# Tuning an antibody Fv against a bacterial DUF465 domain-containing protein

Target, the DUF465 domain-containing protein: MDEDLIAELEEKLIRLREEHQDMDHAIDRVMAQQPIDFVAVQRMKKRKLQLKDMINKIESEMLPDIIA

Starting binder, with heavy (HC) and light (LC) variable domains: VH: EVQLVQSGAEVKKPGASVKVSCKASGYTSDDYLIHWVRQAPGQGLEWIGGIELERGKSFYRRKFQGRVTMTADTSTSTVYMELSSLRSEDTAVYYCARPGVFVSDFGYWGQGTLVTVSS VL: DVQVTQSPSSLSASVGDRVTITCRSSESAEDSQGRNALSWYLHKPGKAPQLLIYEASNRHSGVPDRFSGSGSGTDFTLTISSLQPEDFATYYCQQNNKDLATFGQGTKVEIK

Predicted structure:
């Protein structure tokens, strides 16, 4: 994998990880309120899962597939 | 292939408590919100409440507030619902359910636990 | 409390019939992003409920295309375009409203 592609993927990983962390903080804020808006929590957890899947896919592309 | 496996049927007397378990397996690390729904004989589905596993916070339908307690053991991916001061009208099949991977609604359901309250 | 009412409460139909079930809520199912938190379930005796439709109109994975959902706000419809033998069941709509989930009373679809 060439250096330009690696740098591009690493930059994307930084942005995705940051968004994932921001989503965690948003969930914390909603969970601290009364009443708890569980619809919002469920939606945010779905986005957090999507972000985690994108992160995992990029990380797999940067490493040899030795677990498949 | 999320699976929700519930504890077995229970027979209780009025005034007692029941604790039903729901164990999740498969890929669940990023979706820890579990709901409980019941169906009494000849009745429709009735939502009881839910719990967010990671933070251990629960939320209950007002009708059940004060009688229901939901807890989670994240080390075993198991949630529990305890219903106290049982009455005959609490006889029902109790289901745990959770949102699906791509939906916010109840995409996965446990097999159900029959709780019978009789004198 | 939110009240969710299905119509009809029961119906008799034959294989191949088109079936329409309505769901009406006392409060809008529309969230702040314009999405309708309304879902439809199929429930057979002795089995767990099965999700059919989420967000009013989206089919859940593996659900045949004869099932469709429509509507917004307070009025929603489930349509089965050509009823099959496995479709005889009780159908429930469910609305989420922030901190409350509410099921309709159910619609039993029976063999004519």
């Amino acid at each position: 994998m060439d250096e330009d592609l690696i740098a591009e993927l690493e930059e994307k990983l930084i942005r995705l990880r940051e968004e994932h962390q921001d989503m965690d903080h948003a969930i914390d804020r909603v969970m601290a309120q009364q009443p708890i808006d569980f619809v919002a929590v469920q939606r945010m957890k779905k986005r957090k899962l999507q972000l985690k899947d994108m992160i995992n896919k990029i990380e797999s592309e940067m490493l040899p597939d030795i677990i498949a | 292939e999320v699976q929700l496996v519930q504890s077995g049927a229970e027979v209780k007397k009025p005034g007692a408590s029941v604790k039903v378990s729901c164990k999740a397996s498969g890929y669940t690390s990023d979706d820890y919100l579990i709901h409980w729904v019941r169906q009494a004989p000849g009745q429709g589905l009735e939502w009881i409440g839910g719990i967010e596993l990671e933070r251990g916070k629960s939320f209950y339908r007002r009708k059940f507030q004060g009688r229901v307690t939901m807890t989670a053991d994240t080390s075993t991916s198991t949630v529990y619902m305890e219903l106290s001061s049982l009455r005959s009208e609490d006889t029902a099949v109790y289901y745990c359910a959770r949102p699906g991977v791509f939906v916010s609604d109840f995409g996965y359901w446990g097999q159900g636990t029959l709780v019978t309250v009789s004198s | 409390d939110v009240q969710v009412t299905q119509s009809p409460s029961s119906l008799s139909a034959s294989v191949g019939d088109r079936v329409t079930i309505t769901c009406r809520s006392s409060e809008s199912a529309e969230d702040s992003q314009g999405r309708n938190a309304l879902s439809w379930y199929l429930h057979k005796p002795g089995k767990a409920p099965q999700l059919l439709i989420y967000e009013a109109s989206n089919r859940h994975s593996g659900v045949p295309d004869r099932f469709s959902g429509s509507g917004s706000g307070t009025d929603f419809t489930l349509t089965i375009s050509s009823l099959q033998p496995e479709d005889f069941a009780t159908y429930y709509c469910q609305q989420n409203n922030k901190d409350l989930a509410t099921f309709g009373q159910g619609t039993k679809v029976e063999i004519k």

Numbering runs sequentially along each chain, not by an antibody scheme. Binder residues carry HC or LC; all others belong to the target.

The site comprised two helical stretches joined by a loop at P35, I36 and D37. It offered acidic D24 and D28, hydrophobic side chains including M31, F38, V39 and V41, polar Q42, and basic R43, K45, K46 and K48.

All structures and binding effects here were computed, not measured. Each mutant was built on and compared with the template, the best design up to that point.

## CDR-L3 and the target's loop

The first mutant changed N to Q at LC position 97, where asparagine had grazed V39. The predicted binding verdict was unfavorable. Glutamine still grazed V39, but backbone hydrogen bonds from HC S104 to Q42 and LC K98 to V39 disappeared, suggesting that the extra length disturbed nearby loops.

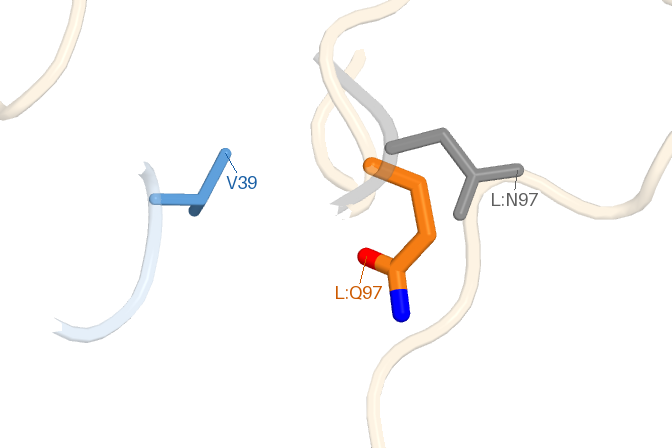
N to Q at LC position 97 beside V39, with the old side chain gray, the new one orange and target residues blue. In every panel, a dashed line is a polar contact in that particular model; the discussion ignores those that don't recur across predictions.

Next came D to E at LC position 99, which had rested against P35. Carrying this change, the binder was predicted to bind less well than the template. Glutamate left P35 and only brushed V39, while HC H35 and HC W47 lost F38, so the longer side chain may have shifted the pose.

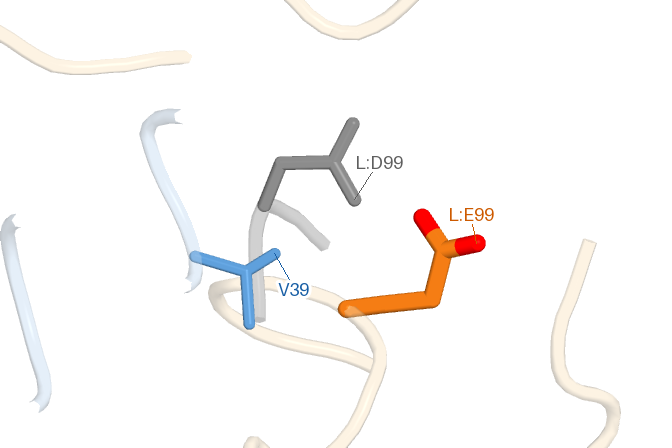
D to E at LC position 99 near V39, with the old binder laid onto the new pose.

## The charged helices and the F38 patch

The change of E to D at HC position 52 shortened a residue that lay against M31 and K45 and formed a salt bridge with the latter. Once it was in place, the modelled binder held the target more tightly, and this mutant became the template. Aspartate kept the bridge and the M31 contact, while HC F59 gained I36. The shorter acid probably let the loop settle better.

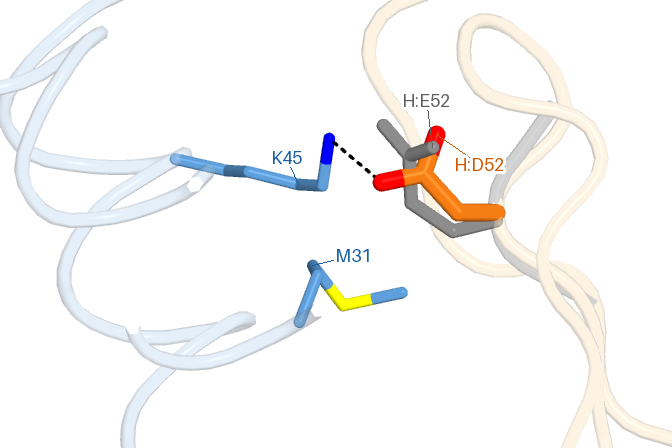
E to D at HC position 52, with M31 and K45.

One mutant combined D to W at HC positions 31 and 52, V to D at HC position 103, and L to M at LC position 100. Both aspartates had bridged to K45, HC D31 also to K48; the valine had skimmed K46 and the leucine F38. These changes severely compromised predicted affinity. No reliable pose emerged, plausibly because bulky rings replaced acids facing lysines, though no single change could be blamed.

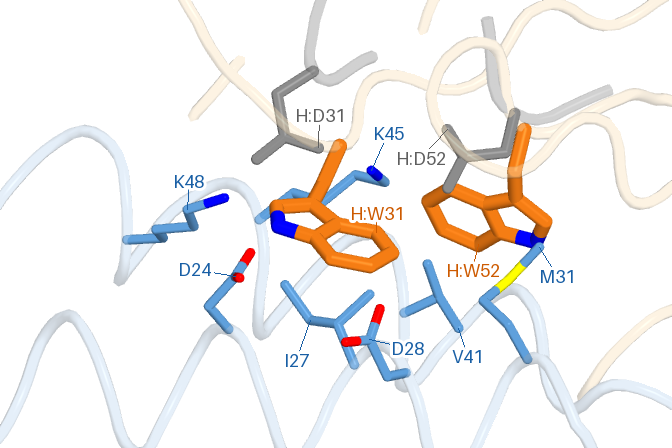
D to W at HC positions 31 and 52, laid onto the earlier pose near D24, M31, K45 and K48.

Another combined D to K at HC position 31, R to Y at HC position 55, R to E at LC position 35, and N to D at LC position 97. The old residues had, respectively, paired with K45 and K48, paired with D24 and D28, leaned on R43, and grazed V39. The computed verdict was unfavorable. HC K31 made a backbone hydrogen bond to K45, and HC Y55 touched I27 and M31 and hydrogen-bonded to D28. LC E35 stayed against R43, while LC D97 had no lasting contact. The lost salt bridges may have outweighed the gains.

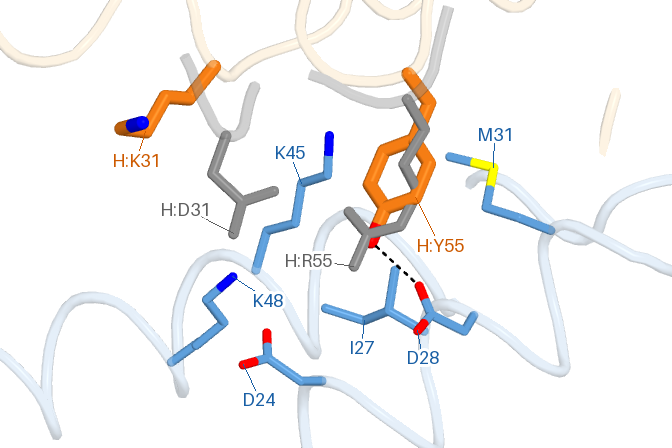
R to Y at HC position 55 and D to K at HC position 31, near D24, D28, K45 and K48.

At LC position 96, which contacted F38, N was changed to L. With leucine there, predicted binding was impaired relative to the template. Leucine reached both F38 and V39, but hydrogen bonds rearranged: some formed, while others, including HC H35 to Q42 and LC K98 to V39, broke. In this setting the trade apparently did not pay.

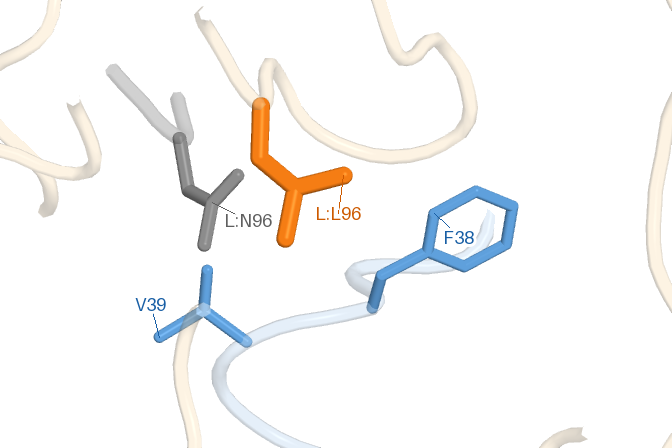
N to L at LC position 96, with F38 and V39.

The change of R to E at HC position 55 reversed a charge that had bridged to D24 and D28 while sitting near K45 and K48. Once it was made, the binder was expected to hold the target far more loosely. No dependable pose was found. Glutamate facing those aspartates probably turned attraction into repulsion.

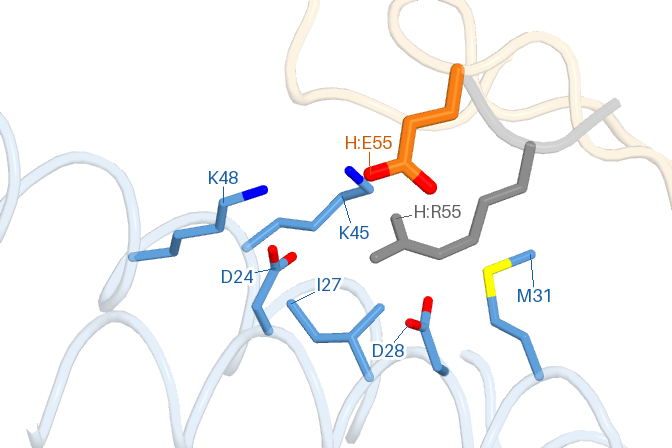
R to E at HC position 55, with D24, I27, D28, M31, K45 and K48.

## CDR-H1 and CDR-L1 along the basic helix

The change of D to N at HC position 31 neutralized an acid that paired with K45 and K48 but lay close to D24. It left predicted affinity about the same and was not kept. Asparagine only brushed K45 and L49, and HC T28 gained L49. That contact and reduced repulsion may have offset the lost bridges.

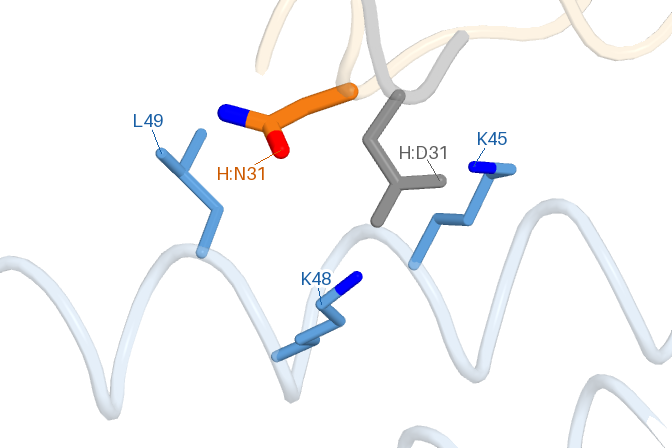
D to N at HC position 31, with K45, K48 and L49.

At LC position 35, R was changed to Q, removing a positive charge that lay against R43. The predicted verdict was neutral, so the template stood. Glutamine still contacted R43, which suggested that the like-charge pairing had cost little.

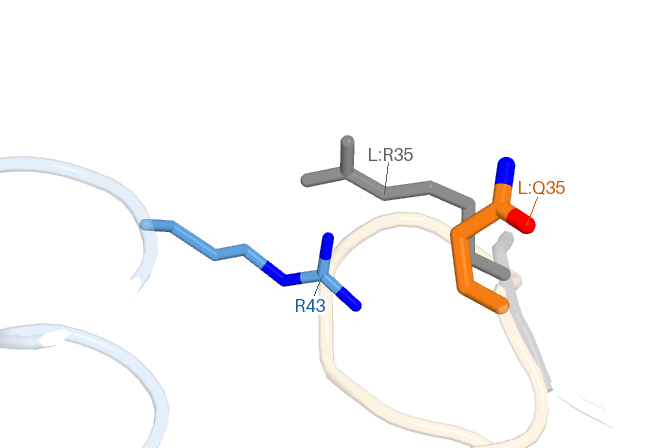
R to Q at LC position 35, with R43.

Next was D to T at HC position 30, which had no lasting target contact. Carrying threonine, the binder improved in predicted binding and became the template. HC T30 made a backbone hydrogen bond to K45, so the benefit may have come from how the loop sat.

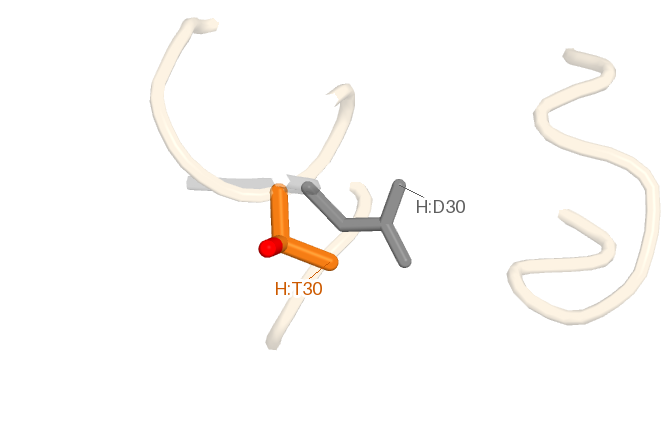
D to T at HC position 30, with no target residue near enough to draw.

## The center, around V41 and Q42

One mutant made four HC changes: L to Y at position 33, D to V at position 52, F to V at position 59, and F to Q at position 102. In order, the old residues had contacted V41, Q42 and K45; M31 and K45; I36 and F38; and, faintly, K46. The set sharply compromised computed affinity. No trustworthy pose remained, so central crowding and a lost K45 bridge were only possible explanations.

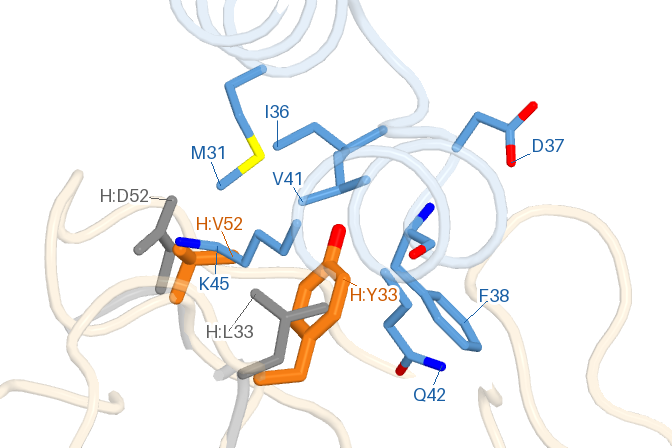
L to Y at HC position 33 and D to V at HC position 52, laid onto the earlier pose near M31, F38, V41, Q42 and K45.

Another joined L to F at HC position 33, F to P at HC position 102, R to Y at LC position 35, and D to E at LC position 99. The HC residues had the contacts just described; LC R35 had sat near R43, and LC D99 against P35. The predicted verdict was strongly unfavorable. HC F33 added M31 and F38, LC Y35 made no lasting contact, and the others kept their partners. These contacts did not explain the loss, although the ring may have crowded the center.

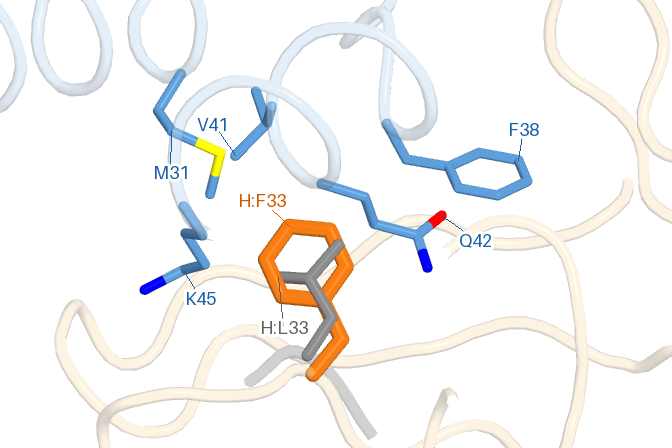
L to F at HC position 33, with M31, F38, V41, Q42 and K45.

The change of D to E at HC position 52 restored the original residue where aspartate had touched M31 and bridged to K45. With glutamate back, modelled binding was impaired. The bridge survived, but HC D31 and HC Y32 lost L49 and HC L33 lost V41, again suggesting that the shorter acid let its neighbors fit better.

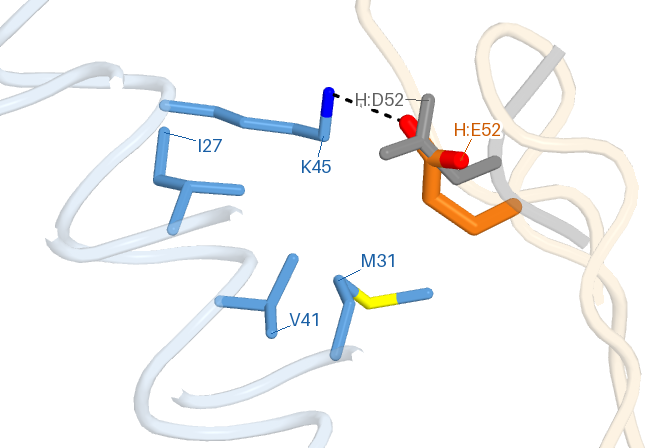
D to E at HC position 52, with I27, M31, V41 and K45.

## CDR-H3 and the surrounding loops

The next mutant combined V to N at HC position 103, S to D at HC position 104, A to L at LC position 37, and N to L at LC position 96. The valine had skimmed K46, the serine and alanine had no lasting contacts, and the asparagine had lain against F38 and V39. Once these changes were in, the binder was predicted to bind more tightly, and all four entered the template.

HC D104 formed a salt bridge with R43 and a backbone hydrogen bond to Q42, while HC N103 and HC G100 made backbone bonds to K46. LC L37 brushed V39 and R43, and LC L96 retained F38 and V39. The new bridge was a plausible contributor, but the credit belonged to the set, which included a change that had been unfavorable alone.

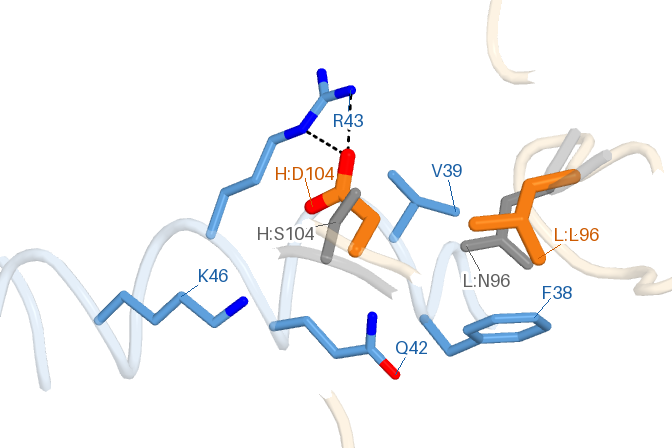
S to D at HC position 104 and N to L at LC position 96, with F38, V39, Q42, R43 and K46.

At LC position 30, which had no lasting target contact, E was changed to L. The change essentially spared predicted affinity and was not kept. Leucine found no partner either, probably because the position lay outside the interface.

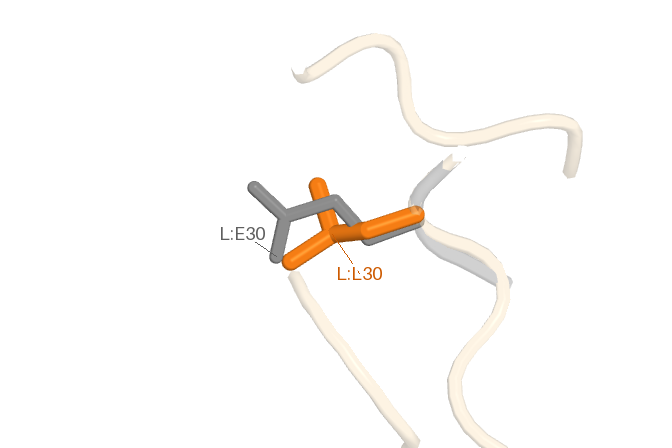
E to L at LC position 30, with no target residue near enough to draw.

Then came Y to T at HC position 32, E to Y at HC position 54, F to S at HC position 59, and N to G at LC position 97. The old residues had, respectively, contacted K46 and L49, bridged to K45 and K48, covered I36 and F38, and grazed F38 and V39. The computed verdict was unfavorable. HC S59 kept its partners and hydrogen-bonded to Q34 and the I36 backbone, but HC Y54 disengaged, HC T32 only brushed K45, and LC G97 only V39. The new bonds, including HC D31 bridges to K45 and K48, apparently did not repay the losses.

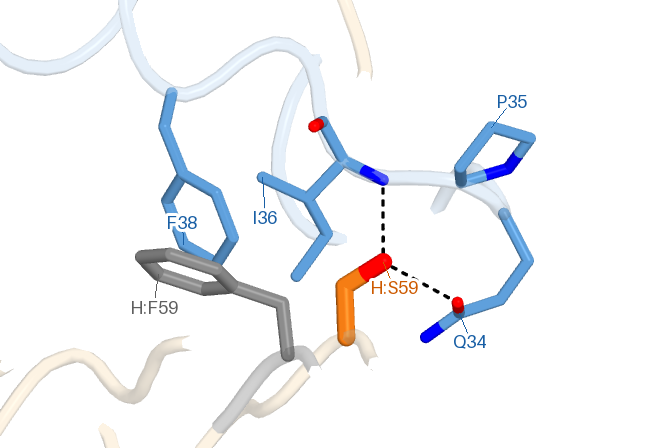
F to S at HC position 59, with Q34, P35, I36 and F38.

A further mutant changed the HC alone: L to Y at position 33, S to M at position 58, N to S at position 103, and D to L at position 104. Leucine had nestled against F38, V41, Q42 and K45, serine had grazed I36, asparagine had bonded to K46, and aspartate had engaged Q42 and R43. Carrying these changes, the binder was greatly impaired in predicted binding. HC Y33 added M31, and HC M58 and HC S103 kept their partners. HC L104 touched Q42, R43 and K46 without a salt bridge, while HC K57 and HC F59 lost I36. The missing charge and the central bulk may both have mattered.

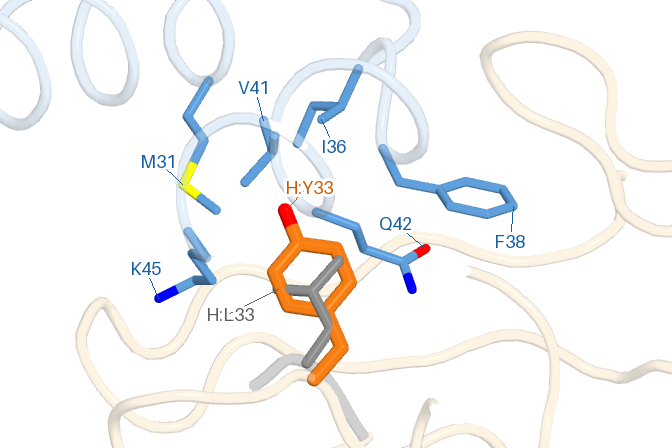
L to Y at HC position 33, with M31, I36, F38, V41, Q42 and K45.

## The whole interface

The best design overall: VH: EVQLVQSGAEVKKPGASVKVSCKASGYTSTDYLIHWVRQAPGQGLEWIGGIDLERGKSFYRRKFQGRVTMTADTSTSTVYMELSSLRSEDTAVYYCARPGVFNDDFGYWGQGTLVTVSS VL: DVQVTQSPSSLSASVGDRVTITCRSSESAEDSQGRNLLSWYLHKPGKAPQLLIYEASNRHSGVPDRFSGSGSGTDFTLTISSLQPEDFATYYCQQLNKDLATFGQGTKVEIK

It carried HC T30, HC D52, HC N103, HC D104, LC L37 and LC L96. It was predicted to bind far better than the starting design, with a confidently modelled interface.

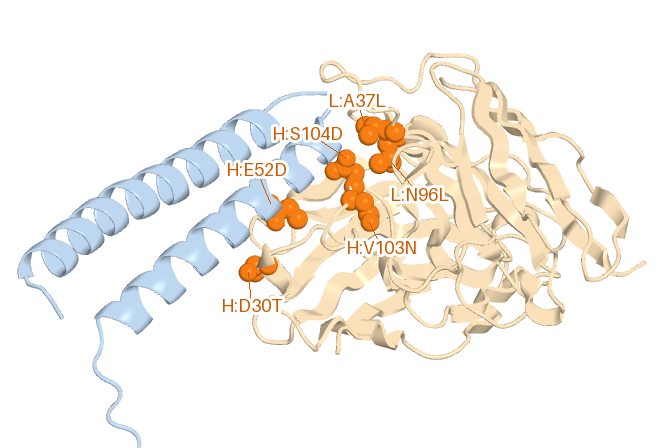
The final complex, with the target pale blue, the binder pale orange and side chains that differ from the start as orange spheres.

The predictions favored charges matched to each helix. Arginine at HC position 55 suited D24 and D28, and a short acid at HC position 52 suited K45; single changes supported both. Acids at HC position 54, facing K45 and K48, and HC position 104, facing R43, had support only from combined changes. Threonine was preferred to aspartate at HC position 30.

Between the charges, the favored design covered I36, F38, V39 and V41 with HC L33, HC H35, HC W47, HC F59 and LC L96. Hydrogen bonds ran from HC H35 to Q42, from the CDR-H3 backbone to Q42 and K46, and from the LC K98 backbone to F38 and V39.

The predictions argued against an acid at HC position 55 and against lengthening HC D52, LC N97 or LC D99. Aromatic rings at HC position 33 also looked worth avoiding: although never tried alone, they appeared only in mutants predicted to bind far worse, even when they touched more of the target.